# Antibody Fv design against a Trm112 family protein

Target, a Trm112 family protein from the TACK group: MKYRDLDVLVCPDCKNFPLKVWVIEKERGAGKTFAGRCEKYCAFYGLSNNLAEIDISTCEECQTYEINVGLLLCEECKRWYPILEGIPILFKAVQRNIKVEREFLRKYGDKLPKEVKVEE

Starting Fv, with heavy chain (HC) and light chain (LC) each numbered sequentially: VH: QVQLVQSGAEVKKPGSSVKVSCKASGGSFSKDFIIWVRQAPGQGLEWMGRILPLRDITNYAQKFQGRVTITADKSTTTAYMELSSLRSEDTAVYYCARSYSKDKGTIKLDWGQGTLVTVSS VL: DIQMTQSPSTLSASVGDRVTITCRASQSISNYLAWYQQKPGKAPKLLIYKASTLLSGVPSRFSGSGSGTEFTLTISSLQPDDFATYYCQQGYDKARTFGQGTKLEIK

Folding the sequences together gives this model.
């Protein structure tokens, strides 16, 4: 998953944009494709405005990263979604896998914001 | 509309420091880049540095690295630029500017009124 | 930092002339170049960004071109209101840089 993917992702449950990202593990990916500056939301700086003032050299660097482990947070409905093996697990609340979420929290919980909870 | 109000003119001796304030009203302070630019009398524009208060991210021009410190106080919506080890060639008008974009990438700049700093013995 | 070099430093021209100001970057900046106009005693005014995109309200006699390391600002038919100093600025890197400016003097 790339930071730029946050420019198009909405919360599966409430449709809020943007989702916030908390990166736990990232690495340099392959490929030289530069897709330009983000249109609506820069997840790297956490900005929804002033995108034209973000230096292109940072956008080039940003687009070389792959986020392998992290989470997505909706600030509106407070739902969160793990990123595992570079894949965001974007299931609605009724379809979520509680076992996967508990294992994620067990392994990475000390690196996460306080708002991330598993409800039983 | 954003308004930027800077601190008043200053006269400094060589070797001293100056700290110029830039108070923003209107708009979102923490999510805007605050930029510092100076212009010596009869000379061109010099980009000094910027801050993004949201994440306290600063960038400085190489010419000023080590002498300039840009900070922001989100509670007072005020940015500061401090320039140390002043020399006579630092005599200039110092501007803060808020740079932001609207939808579709249109760039807007709001300028402070400028602060004259005179460095003389 | 990316060095921006403008030429000429001073340009004298008559009303109605076509004038061209050149800006060169020390490395490729793609098309992330802005042009500013500054009149005496006033804050700079943004004319063009992304090398060729005119801001709303900028007269169509202004145009910009270039990519990579070489850029031009052209005024197709110079008017008395166009006497000013012009600056290029790269928007590619974290540390922005201005060119040293071109003073356009009308004869």
């Amino acid at each position: 998953m790339k930071y730029r993917d946050l420019d198009v992702l909405v919360c599966p449950d409430c449709k809020n944009f943007p989702l916030k990202v908390w990166v736990i593990e990232k690495e340099r990916g392959a490929g030289k494709t530069f897709a330009g500056r983000c249109e609506k939301y820069c997840a790297f700086y956490g900005l929804s405005n002033n995108l034209a003032e973000i230096d292109i050299s940072t956008c080039e660097e940003c687009q070389t990263y792959e986020i392998n482990v992290g989470l997505l947070l909706c600030e509106e409905c407070k739902r969160w979604y793990p990123i595992l093996e570079g894949i965001p697990i974007l299931f609605k609340a009724v379809q979520r896998n509680i076992k996967v979420e508990r294992e994620f929290l067990r392994k990475y919980g000390d690196k996460l914001p306080k708002e991330v909870k598993v409800e039983e | 509309q954003v308004q930027l109000v800077q601190s008043g003119a200053e006269v400094k001796k060589p070797g001293s420091s100056v700290k110029v304030s830039c108070k923003a009203s209107g708009g979102s302070f923490s999510k805007d880049f605050i930029i510092w630019v100076r212009q010596a009398p009869g000379q061109g524009l010099e980009w000094m540095g910027r801050i993004l208060p949201l994440r306290d991210i600063t960038n400085y021009a190489q010419k000023f690295q080590g002498r300039v410190t840009i900070t922001a106080d989100k509670s007072t919506t005020t940015a500061y630029m401090e320039l140390s080890s002043l020399r006579s060639e630092d005599t200039a008008v110092y501007y803060c500017a808020r740079s932001y974009s609207k939808d579709k990438g249109t760039i807007k700049l709001d300028w402070g009124q400028g602060t004259l700093v005179t460095v003389s013995s | 930092d990316i060095q921006m070099t403008q030429s000429p430093s001073t340009l004298s021209a008559s009303v109605g002339d076509r004038v061209t100001i050149t800006c060169r970057a020390s490395q490729s900046i793609s098309n992330y170049l802005a042009w500013y106009q500054q009149k005496p005693g006033k804050a700079p005014k943004l004319l063009i960004y992304k090398a060729s995109t005119l801001l709303s309200g900028v007269p169509s006699r202004f145009s910009g071109s270039g990519s990579g390391t070489e850029f031009t600002l052209t005024i197709s038919s110079l008017q008395p209101d166009d006497f000013a100093t012009y600056y290029c600025q790269q928007g590619y890197d974290k540390a922005r840089t201005f060119g040293q400016g071109t003073k356009l003097e009308i004869k």

All structures here were computed, and each effect described rests on a model's assessment of the interface, not on measurement.

## The light chain at target R37 and E60

HC Y100L/LC Y92R was predicted to make the binder more potent than the starting design, and was carried forward. LC R92 kept the tyrosine's backbone hydrogen bonds to target I56 and S57, and replaced its hydrogen bond to E60 with a salt bridge. HC L100 gained a backbone hydrogen bond to target N50, which the tyrosine had only grazed. Either mutation could have helped.

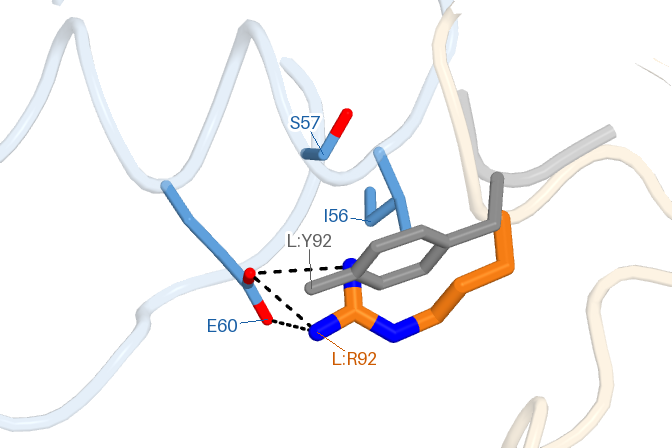
LC Y92R beside target I56, S57 and E60, with the old side chain gray, the new one orange and target residues blue. Each close-up shows one of several predicted models, with close polar atoms joined by dashes; the discussion ignores those that don't recur across predictions.

The LC Y32F/A95P variant showed improved predicted binding and became the best design so far. LC Y32 had rested on target I56, whereas phenylalanine also reached R37, and LC G91 gained a backbone hydrogen bond to R37. LC P95, like the alanine, made no lasting contact, though it may have stiffened CDR-L3.

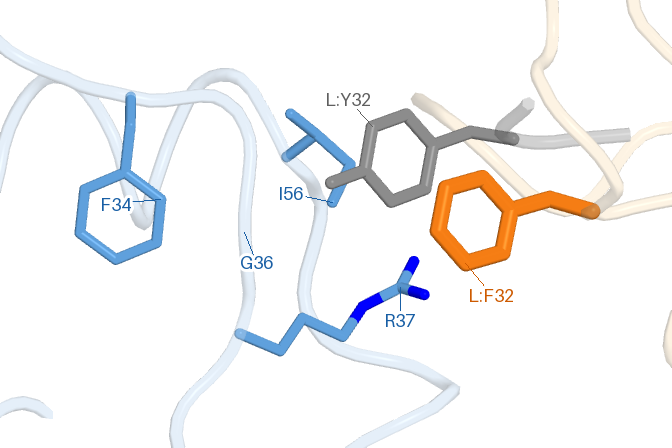
LC Y32F with target F34, G36, R37 and I56.

## The loops around target N50 and their neighbors

HC K31N/S99N tied with the best design so far in predicted binding and was set aside. HC N31 still lay against target L47 and removed a positive charge near K20, but lost the backbone hydrogen bond to N50. HC N99 bonded to target N50 through its backbone. Gains and losses may have cancelled.

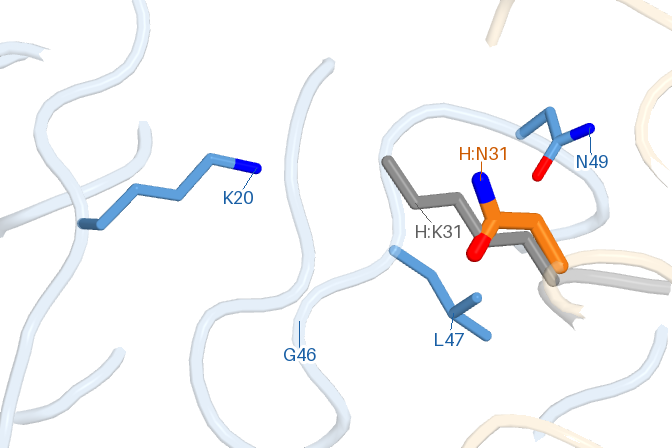
HC K31N with target K20, G46, L47 and N49.

The model suggested that HC D32P/LC F32W/G91L/D93L left affinity far lower. No reliable complex emerged, so the cause was uncertain. The mutations removed side chains that hydrogen-bonded to target N50 (HC D32) and S57 (LC D93), and added bulk at two LC positions touching R37.

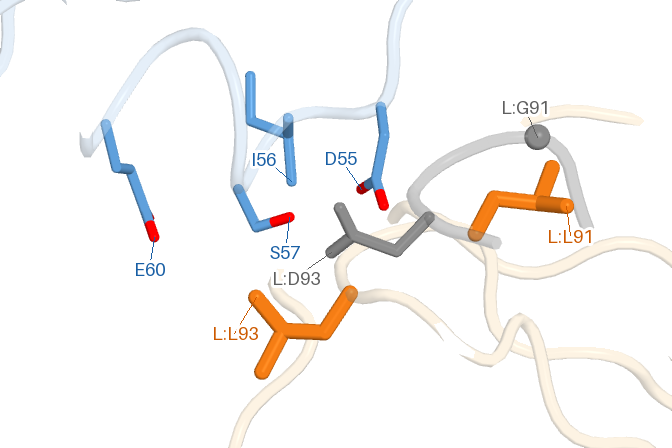
LC D93L and G91L with target D55, I56, S57 and E60.

HC D56G/S99N was predicted to be affinity-neutral and was not kept. HC position 56 had no stable contact either way. HC N99 again used its backbone to reach target N50, while HC D32 and S101 each lost a hydrogen bond to that residue.

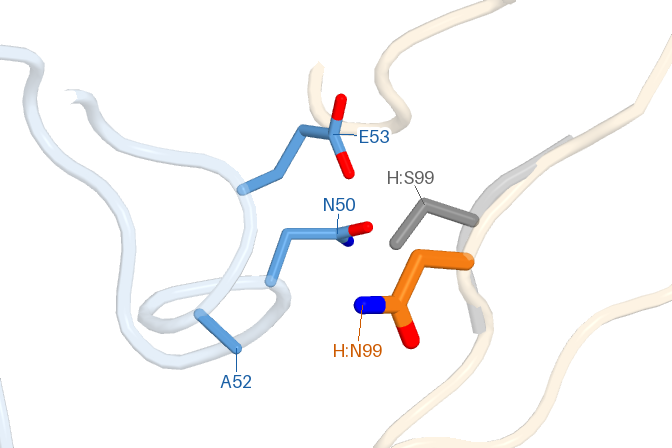
HC S99N with target N50, A52 and E53.

With HC S99F/S101G/LC F32D/G91A, computed binding held steady, and the best design so far stayed in place. LC D32 exchanged packing on target R37 and I56 for a salt bridge to R37, and LC A91 kept the backbone bond there. HC F99 lay against target E53, while HC G101 bonded to N49 instead of N50. The new contacts may only have offset those lost.

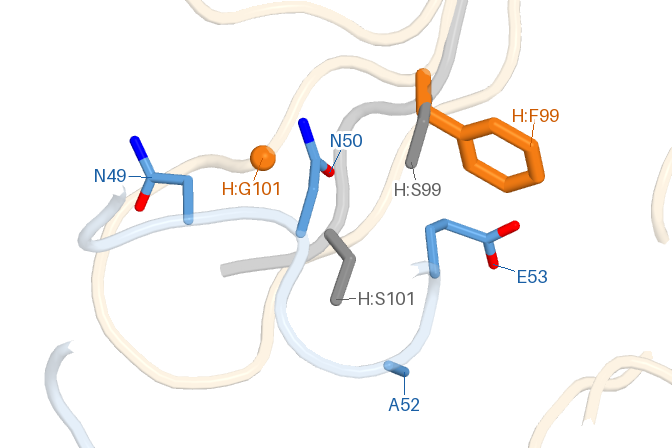
HC S101G and S99F with target N49, N50, A52 and E53.

HC S99N/L109S was predicted to render the binder far less potent. The hydrogen bond from HC position 99 moved from target N50 to E53, and HC K31 and D32 also let go of N50. HC position 109 made no steady contact before or after, so any effect from it was probably indirect.

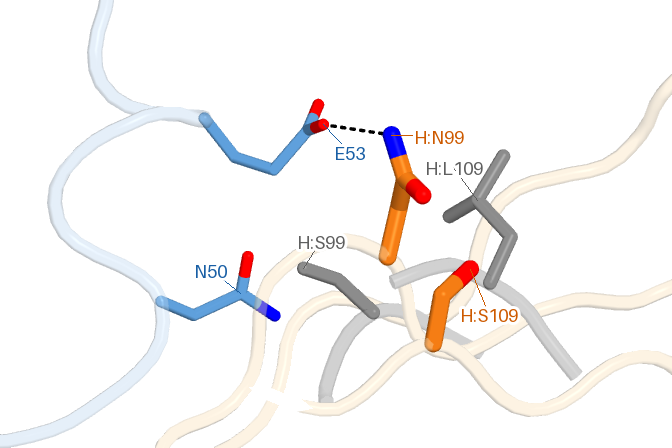
HC S99N and L109S with target N50 and E53.

The HC K31N/S99N/I107L/L109S variant showed improved modelled binding and was adopted. HC N31 shed the positive charge near target K20 while keeping both the L47 packing and the backbone bond to N50. HC N99 traded the serine's N50 bond for packing on target E53, and neither HC L107 nor S109 made steady contact. The contacts did not clearly explain the gain. Two pairs within this set had tied or done far worse, which suggested that the mutations depended on one another.

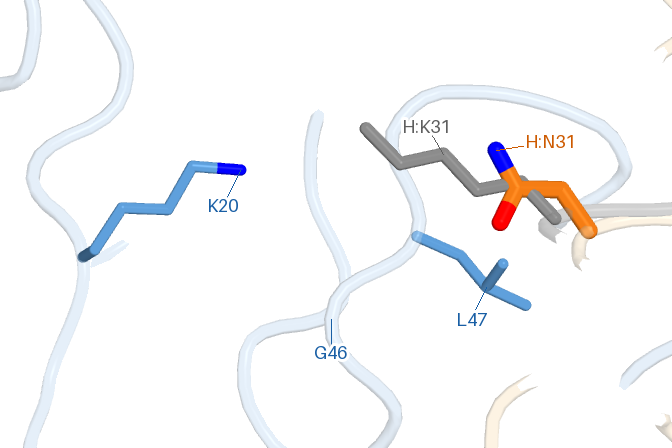
HC K31N with target K20, G46 and L47.

HC N31V/F33H fell far behind the best design so far in predicted binding, with no trustworthy pose. HC N31 had touched target L47 and N50, and HC F33 had sat against Y45, L47, E53 and I54. A smaller, more polar histidine may have suited that largely hydrophobic patch poorly, though the valine could also have contributed.

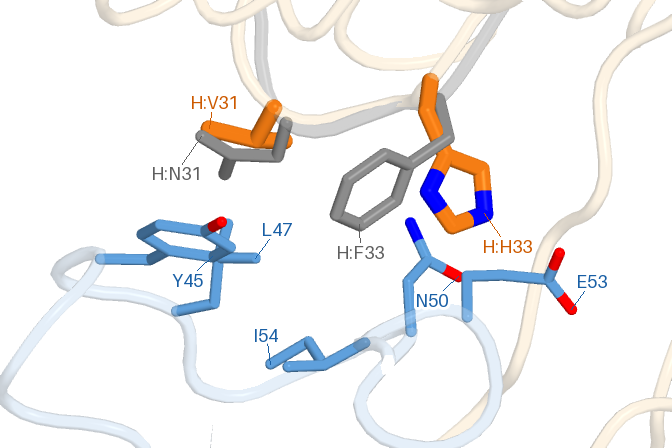
HC F33H and N31V laid onto the earlier design's pose, with target Y45, L47, N50, E53 and I54.

## CDR-L3 at target D55 and S57, and the heavy chain at Y45 and L47

The model suggested that LC R92Y/D93I lowered affinity. LC Y92 preserved the arginine's contacts with target I56, but LC I93 only brushed D55 and S57, losing the aspartate's hydrogen bonds to S57. LC K94 also lost its bonds to both residues. This polar network seemed to matter more than removing a negative charge near target D55.

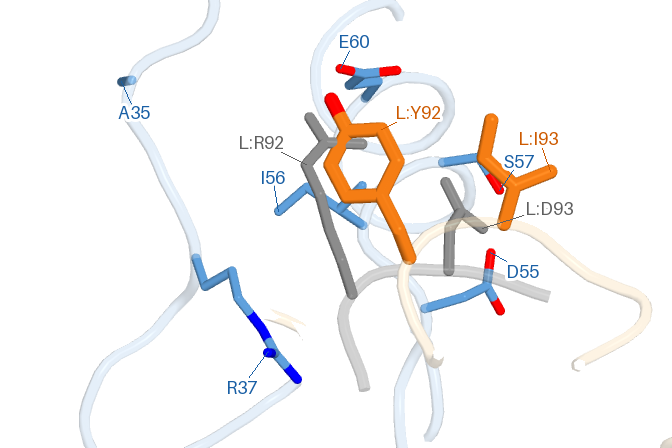
LC R92Y and D93I with target A35, R37, D55, I56, S57 and E60.

HC D32N/L52F was predicted to be strongly affinity-reducing, and the model could not place it with confidence. HC D32 had hydrogen-bonded to target N50, and HC L52 had fitted against Y45 and L47. The lost charge, the bulkier ring or both may have been responsible.

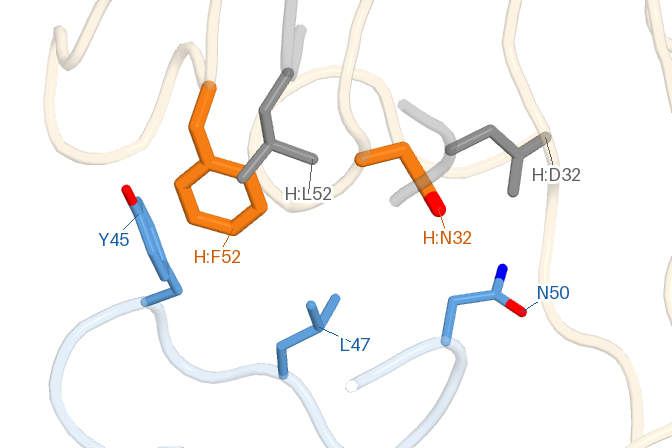
HC L52F and D32N with target Y45, L47 and N50.

With HC N59R/L100I/LC D93N/R96H, computed binding deteriorated sharply, again without a dependable pose. HC N59 and L100 had made only glancing contacts, while LC D93 had bonded to target S57. LC R96 had formed salt bridges with target E53 and D55, which a shorter, mostly neutral histidine would struggle to replace. That was a plausible cause, but it was not isolated.

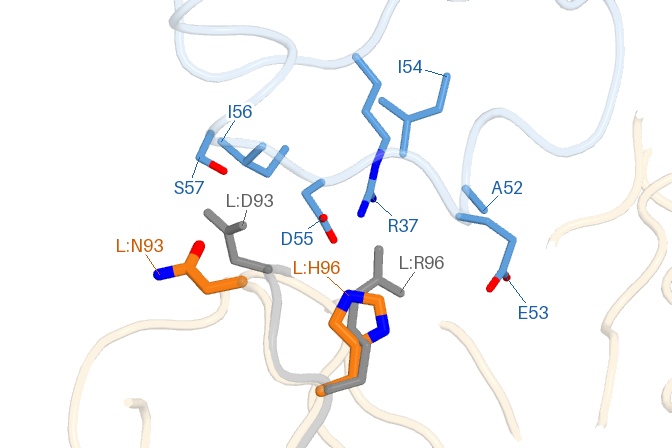
LC R96H and D93N laid onto the earlier design's pose, with target R37 and A52 through S57.

HC K104G/LC K94T was predicted to make the binder more potent and became the best design so far. LC T94 kept the lysine's packing and backbone bond to target D55, and swapped a hydrogen bond to S57 for another to D55, a natural partner for a hydroxyl. The salt bridge from LC R92 to target E60 returned, and HC L54 met target L47. HC position 104 made no steady contact either way, though an indirect contribution remained possible.

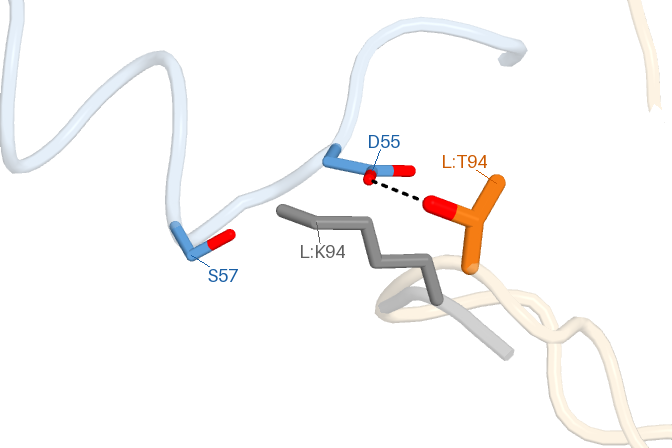
LC K94T with target D55 and S57.

The HC R55S/LC D93I variant showed greatly reduced predicted binding. HC R55 had lain along target Y45 and hydrogen-bonded to the backbone of F44 and Y45, and serine kept none of this. LC I93 still touched target S57 but lost the hydrogen bonds to I56 and S57. Both ends of the interface thus gave up polar contacts.

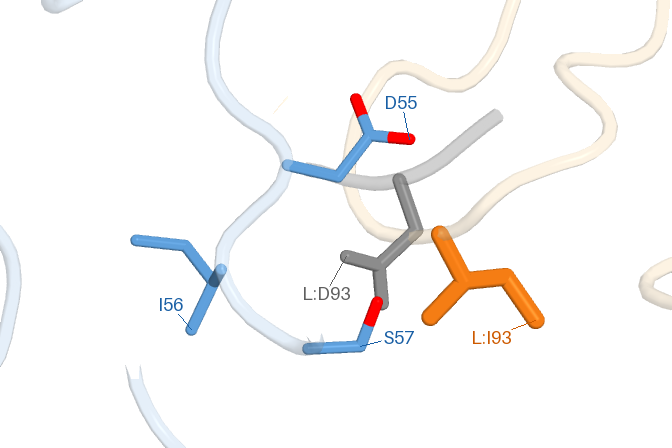
LC D93I with target D55, I56 and S57.

HC R55Y/LC T94D trailed the best design so far by a wide margin in predicted binding and gave no credible pose. Tyrosine probably could not reproduce the arginine's bonds to the backbone of target F44 and Y45. LC D94 would also have replaced a hydrogen-bond donor with a negative charge beside target D55.

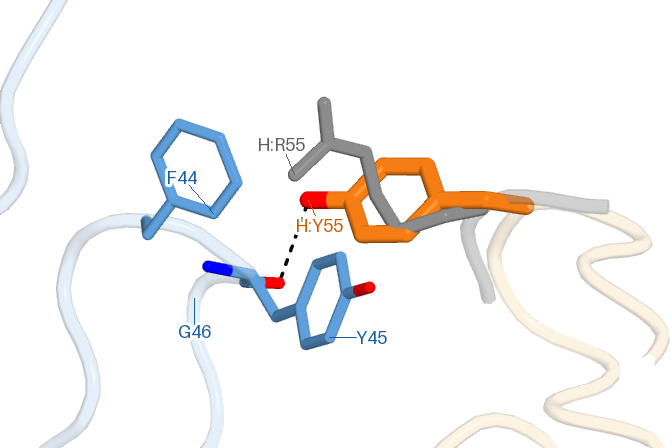
HC R55Y with target F44, Y45 and G46.

The model suggested that HC N31T/I35L left affinity where it was, and the variant was not kept. HC T31 packed on target L47 and bonded to N50 through its backbone, as asparagine had. HC L35 lost only a marginal contact with target E53.

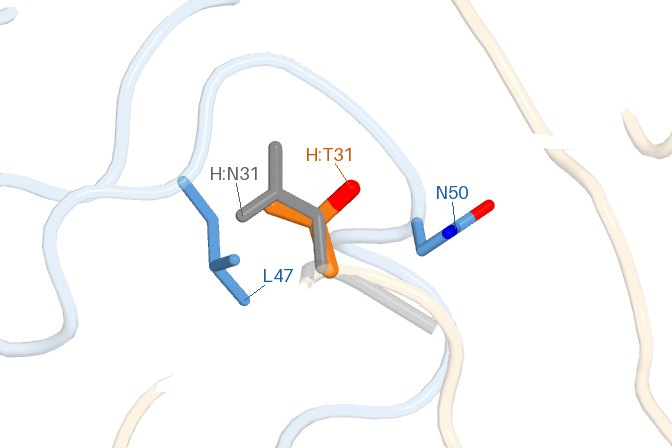
HC N31T with target L47 and N50.

## The whole interface

The best design overall carried HC K31N/S99N/Y100L/K104G/I107L/L109S and LC Y32F/Y92R/K94T/A95P. It had a confidently modelled interface and was predicted to bind far better than the starting design.

Final sequence: VH: QVQLVQSGAEVKKPGSSVKVSCKASGGSFSNDFIIWVRQAPGQGLEWMGRILPLRDITNYAQKFQGRVTITADKSTTTAYMELSSLRSEDTAVYYCARNLSKDGGTLKSDWGQGTLVTVSS VL: DIQMTQSPSTLSASVGDRVTITCRASQSISNFLAWYQQKPGKAPKLLIYKASTLLSGVPSRFSGSGSGTEFTLTISSLQPDDFATYYCQQGRDTPRTFGQGTKLEIK

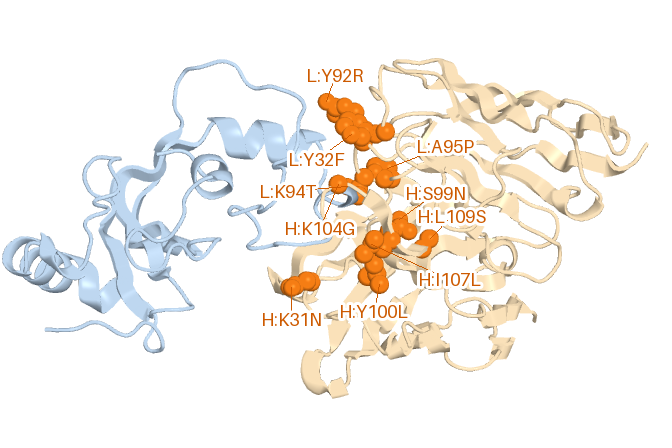
The whole final complex, with the target pale blue, the binder pale orange and side chains that differ from the start as orange spheres.

The predictions favored a binder that covered target Y45 and L47 with hydrophobic side chains (HC F33, L52, L54 and I57) and reached the backbone of F44 and Y45 with HC R55. Target N50 was held by HC D32 and the backbones of HC N31 and S101, with threonine also tolerated at HC position 31. Acidic target E53, D55 and E60 suited arginines (HC R50, LC R96 and LC R92). Target D55 through S57 suited short polar partners (LC D93 and T94), and R37 and I56 suited LC F32.

The predictions disfavored variants with a hydrophobic residue at LC position 93, an acid at LC position 94, extra bulk at HC position 52, or replacements for HC D32, F33, R55 or LC R96. Because every variant combined mutations, these preferences were inferred rather than shown position by position.